# Nanobody mutations against the Paenibacillus arginine repressor

Target, the arginine repressor: MHKENGPKSRAVRKRQEALVDLILGGKYNSQQAILDALKEKEKSLDEEFGISQSTLSRDLQVLKIDKSPEGFYVVSSNLEEERMGAALDGLLALANAKAHHPVDFTCITCDEGYEKLIAKGIRGKYKEKVLATICDSGTVVIMHSSSIQGLF

Starting nanobody: DVQLVESGGGLVHPGGSLRLSCAASGRLSSTYFVGWFRQAPGKDREFVAAISLSTGFTYYADSVQGRFTISRDNDKNSVYLQMNSLKPEDTAVYYCAAHNYSGGIRDSSGYAYWGRGTQVTVSS

Folding the sequences together gives this model.
């Protein structure tokens, strides 16, 4: 079914809101577990949400509630966040990424034409303590670790 | 922009009761949970209870189940925590928080808006 119906009835909205709230509040690894938990909420609130196995399966599809990699049902925004977090962690490990903090900046002014020579010398002398250099007409900006603050 | 203000904390004897209030200013989504967390000195902030503003579903930490009751009054834009049978280990600063639809409701990192807290002290 690739068409949505018209505006949702109050009963459908109430049922689907209950499903979202249940998924946000608990961990369920099967549709039967979800159905059982909804029935328990019906009893405690003295309400009927009109949920059955067939309506549950359809509602999960409409609401885009899927299993996370850990095997529990989640709302799609939570699933995307979990996937993006795992993807980022993997990329950082693959790239052998390192965070640097604190980082300081030192600005050196000079006659025009000497910028790159100065930057090359600074990189050679301080090596890994220099993270980056930026050269512009008469200016060298050095991004470096705080351990060499004051050596300029 | 949402501000949450707690009130109702105080000093009470063991076995006593307190009722905390959380008043919200600004617009809360009807799909937000509002939760209570607490933090004792030197300890991590821990989940206490949460209620859905949409459905009224409630969730409780095991340590307070049966003793605490969370409720809401959507007309007053407020959430309440009735605390009965209080114990010395319930002593903490209690924070009201609103869930931003990220993560589970029992994890404090899923809450975007926080009150300043209200002290609850249970002592003889």

The site was mostly helical. The nanobody's CDR2 met the target's acidic E17 and D21 and a largely nonpolar patch formed by A18, L22, K41, L45 and F49, while CDR1 and CDR3 leaned on target L24. Numbering is sequential along each chain and follows no antibody scheme. All structures and binding outcomes here were computed, not measured.

## Y32R

In CDR1, Y32 had no steady contact with the target. Its arginine mutant ranked far better than the starting design and became the running best. R32 formed a salt bridge with target D21, hydrogen-bonded to the backbone of E17 and lay against V20. A long, positive side chain probably suited this acidic helix enough to outweigh binder Y101's lost contact with target L24.

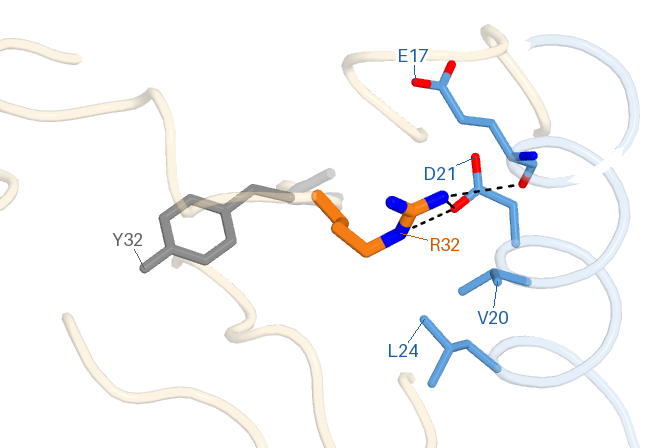
Y32R, with the old side chain gray, the new one orange and target E17, V20, D21 and L24 blue. The close-ups each come from a single predicted structure, whose polar contacts are dashed; a bond that most other predictions lack is treated as absent in the text.

## S54K and T55Y

In CDR2, S54 hydrogen-bonded to target E17, while T55 touched E17, A18 and D21 and hydrogen-bonded to D21. The double mutant ranked worse. K54 made a salt bridge with target E17, and Y55 hydrogen-bonded to it while contacting K14, A18 and F49. Position 55's bond to D21 disappeared, as did two contacts with target K41. Those losses may explain the result, though neither mutation was tested alone.

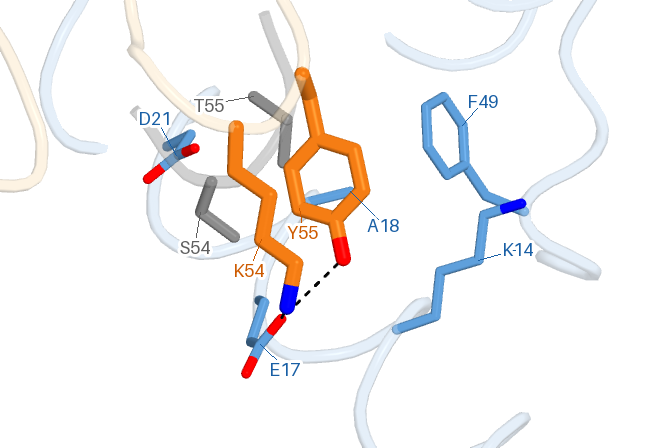
S54K and T55Y beside target K14, E17, A18, D21 and F49.

## G103R

G103 in CDR3 only grazed target L24. With arginine there, the nanobody was predicted to bind more tightly, and the mutation was kept. R103 also just brushed L24, so the contacts did not explain the gain. Longer-range attraction to target E81 was one possibility.

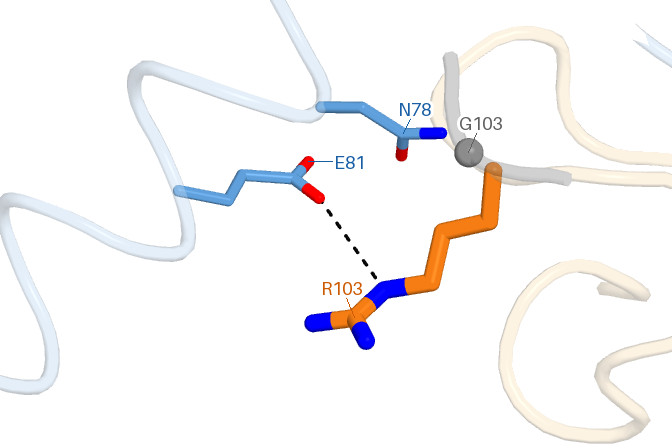
G103R with target N78 and E81.

## T55L and R103S

This mutant replaced binder T55, a hydrogen-bond partner of target D21, and R103, which hardly met the target. Predicted binding was weaker than for the running best. L55 touched target K14, E17 and A18 but had no hydroxyl for D21, and S103 made little contact. Binder R32 also lost its bond to the E17 backbone. Either mutation could have been responsible.

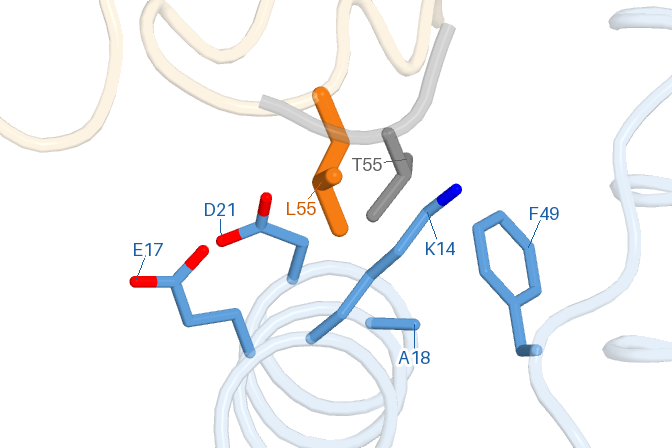
T55L with target K14, E17, A18, D21 and F49.

## R32Y

Binder R32, which engaged target E17, V20 and D21, was returned to tyrosine. The reversion ranked far worse. Y32 rested against target L24 and made none of arginine's contacts, suggesting that an aromatic ring could not replace the charge pairing with D21.

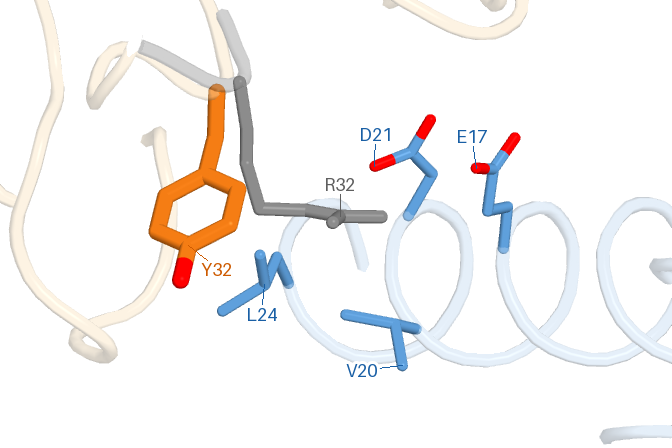
R32Y beside target E17, V20, D21 and L24.

## F33R

F33 in CDR1 lay against target D21 and L24. Changing it to arginine weakened predicted binding. R33 kept the L24 contact and formed a salt bridge with D21, but its neighbour R32 lost its hold on target E17, V20 and D21. The two arginines appeared to compete for one carboxylate.

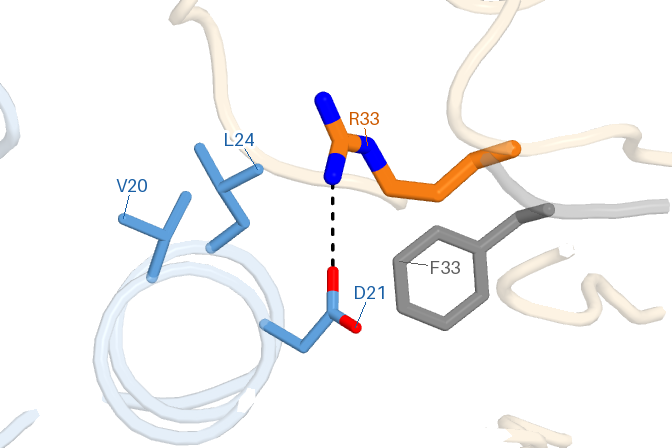
F33R with target V20, D21 and L24.

## F57W

The ring of F57 in CDR2 sat among target A18, D21, L22, K41, L45 and F49. The tryptophan mutant was predicted to bind far more weakly. W57 kept those partners and added L38, yet binder R32 lost its bond to target E17, T55 its packing on E17, and H99 its contact with L24. The larger ring may have pushed the surrounding interface out of place.

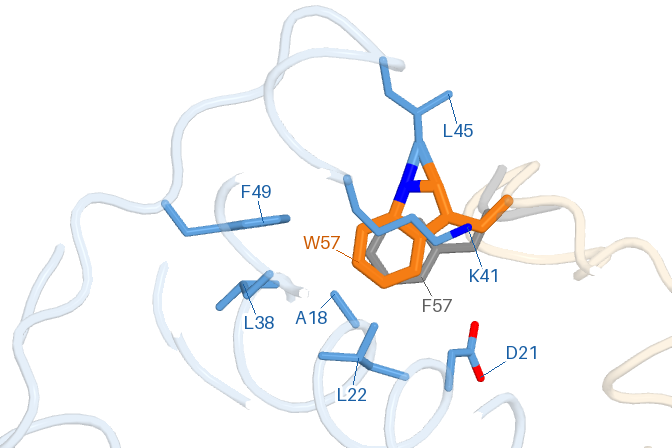
F57W among target A18, L22, L38, K41, L45 and F49.

## R103W

Tryptophan replaced R103, the CDR3 residue that skimmed target L24. This mutant ranked worse than the running best. W103 packed against target E81, where a bulky neutral ring was plausibly a poorer match than a positive charge.

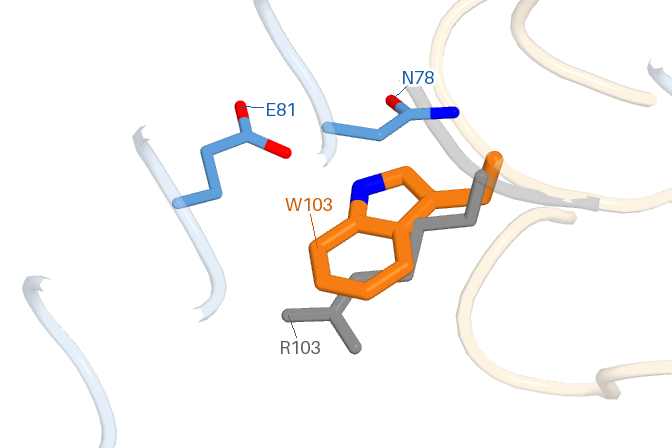
R103W near target N78 and E81.

## Y59W

Y59 in CDR2 hydrogen-bonded to the backbone of target D21 and touched G25 and K41. With tryptophan, the design ranked worse. W59 kept the packing but not the hydrogen bond, and the nanobody shifted. Binder R32 and I105 lost their bonds to the target backbone, and H99 left target L24. The indole was probably too bulky for the original orientation.

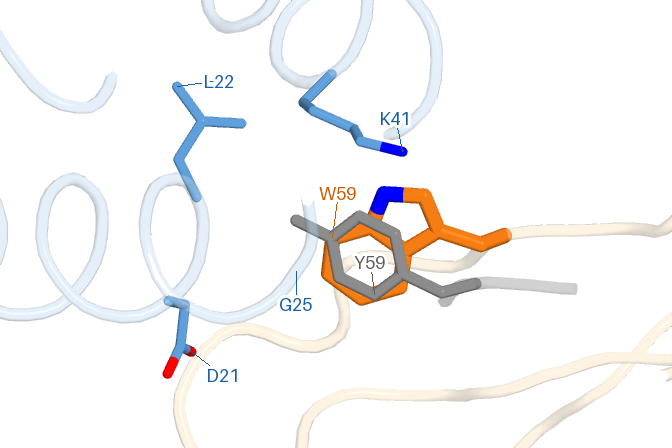
Y59W with target D21, L22, G25 and K41.

## F57Y

This mutation added a hydroxyl to binder F57, in the patch around target L22, L45 and F49. Predicted binding became far weaker. Y57 lost contact with L22 and F49, and binder R32's bond to the target E17 backbone broke. The nonpolar patch likely accommodated the polar group poorly.

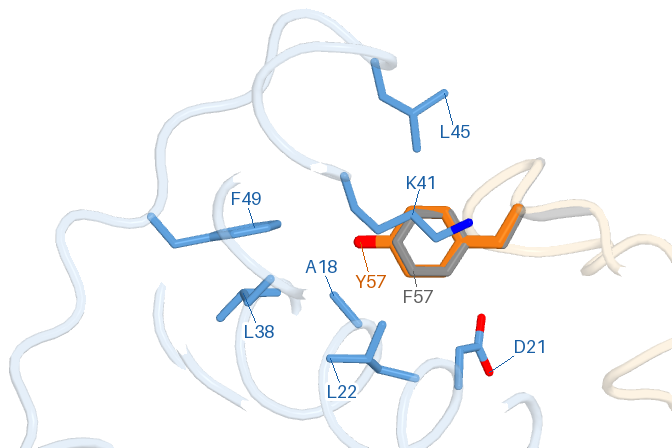
F57Y, with the old binder laid onto the new pose, among target A18, L22, K41, L45 and F49.

## F57L

Binder F57, whose contacts stretched from target A18 to F49, was swapped for the smaller leucine. The mutant ranked far worse. L57 reached only target K41 and L45, and binder T55 slipped off A18. Although R32 gained a salt bridge with target E17, that apparently could not offset an underfilled patch.

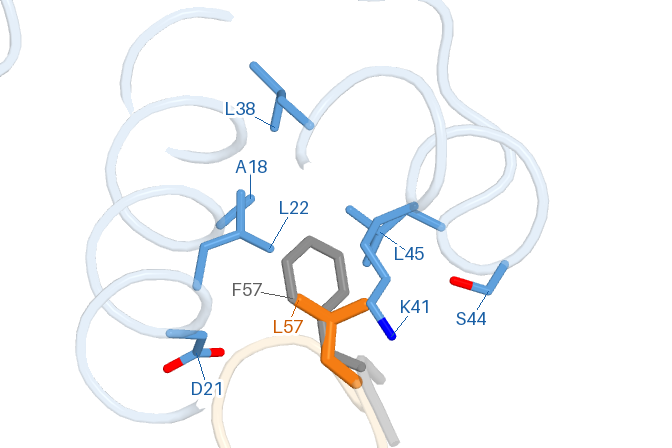
F57L among target A18, D21, L22, K41 and L45.

## G104W

G104 in CDR3 made only glancing contact with target L24. The tryptophan mutant ranked about the same and was not carried forward. W104 spread over target L24, G25 and K27. The extra packing brought no evident benefit, perhaps because losing glycine's backbone freedom offset it.

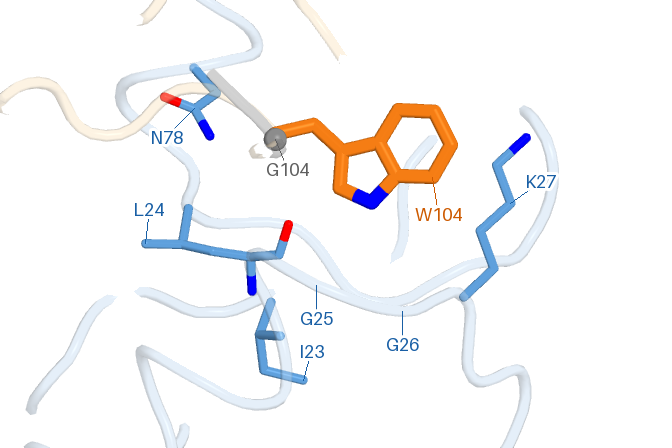
G104W beside target L24, G25 and K27.

## R32N and T58Y

Binder R32 contacted target E17, V20 and D21, and T58 in CDR2 hydrogen-bonded through its backbone to target K41. Mutating both gave a nanobody predicted to bind far more weakly. Y58 retained the backbone bond, whereas the short, neutral N32 scarcely reached target D21 and L24. Given the R32Y result, losing arginine was the likelier cause, although T58Y was not tested separately.

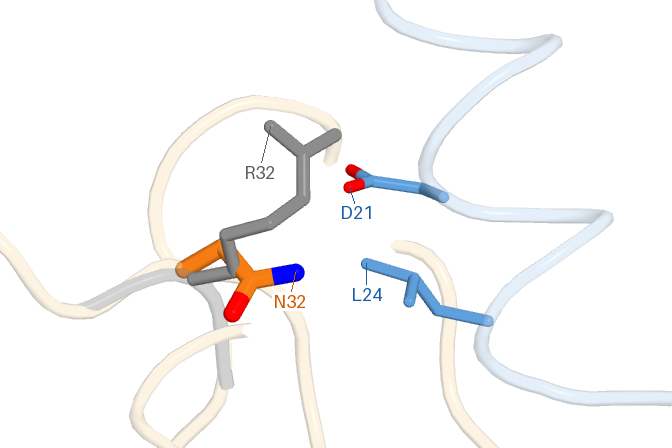
R32N, with the old binder laid onto the new pose, near target D21 and L24.

## S54R and T58D

Binder S54 hydrogen-bonded to target E17, and the backbone of T58 to target K41. This double mutant ranked better and became the running best. R54 formed a salt bridge with E17, as did binder R32, while D58 kept the backbone bond and added a salt bridge with K41. Complementary charges on both sides of F57 probably helped, but the two contributions could not be separated.

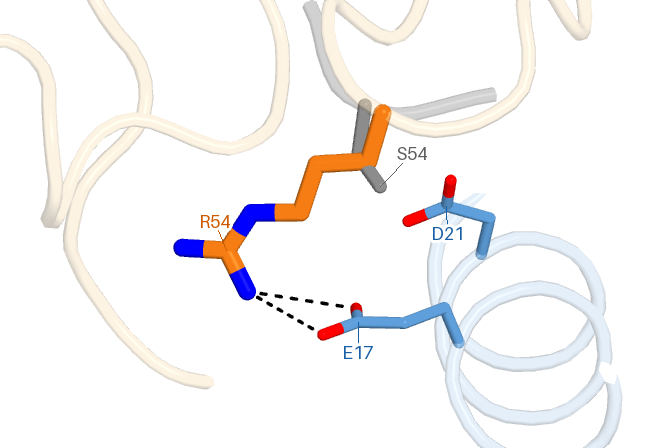
S54R beside target E17 and D21.

## H99L and S102L

In CDR3, H99 touched target L24, while S102 touched target V75 and hydrogen-bonded through its backbone to N78. Leucines at both positions left the ranking essentially unchanged and were not kept. L102 preserved serine's contacts and added L24, from which L99 largely withdrew. The gain and loss may have cancelled.

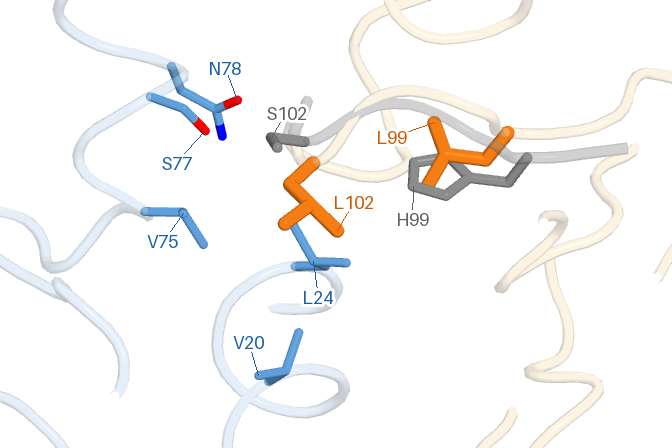
H99L and S102L with target V20, L24, V75 and N78.

## Final design

The best design carried Y32R, S54R, T58D and G103R. It ranked far better than the starting nanobody, and its interface was predicted with confidence.

Final sequence: DVQLVESGGGLVHPGGSLRLSCAASGRLSSTRFVGWFRQAPGKDREFVAAISLRTGFDYYADSVQGRFTISRDNDKNSVYLQMNSLKPEDTAVYYCAAHNYSRGIRDSSGYAYWGRGTQVTVSS

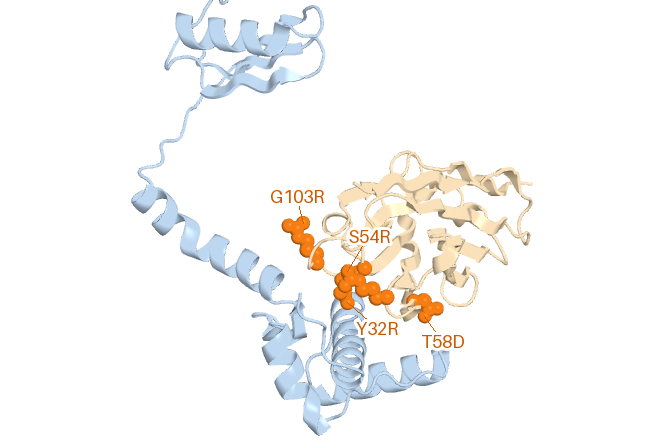
The final complex, with the target pale blue, the nanobody pale orange and the side chains that differ from the start as orange spheres.

## What the target wants from a binder

The predictions favored complementary charges around a closely fitted hydrophobic contact. Binder positions 32 and 57 mattered most: arginine at 32 for target E17 and D21, and phenylalanine at 57 for the patch around target L22, L45 and F49. Binder R54 and D58 were favored as a pair, facing target E17 and K41, and R103 helped without a clear contact to explain it.

The predictions also favored keeping binder F33 and Y59, and probably T55 with its hydroxyl for target D21. They argued against a larger, smaller or more polar residue at 57, a competing arginine at 33, and tryptophan at 59 or 103. Extra hydrophobic bulk in CDR3 near target L24 offered no predicted advantage.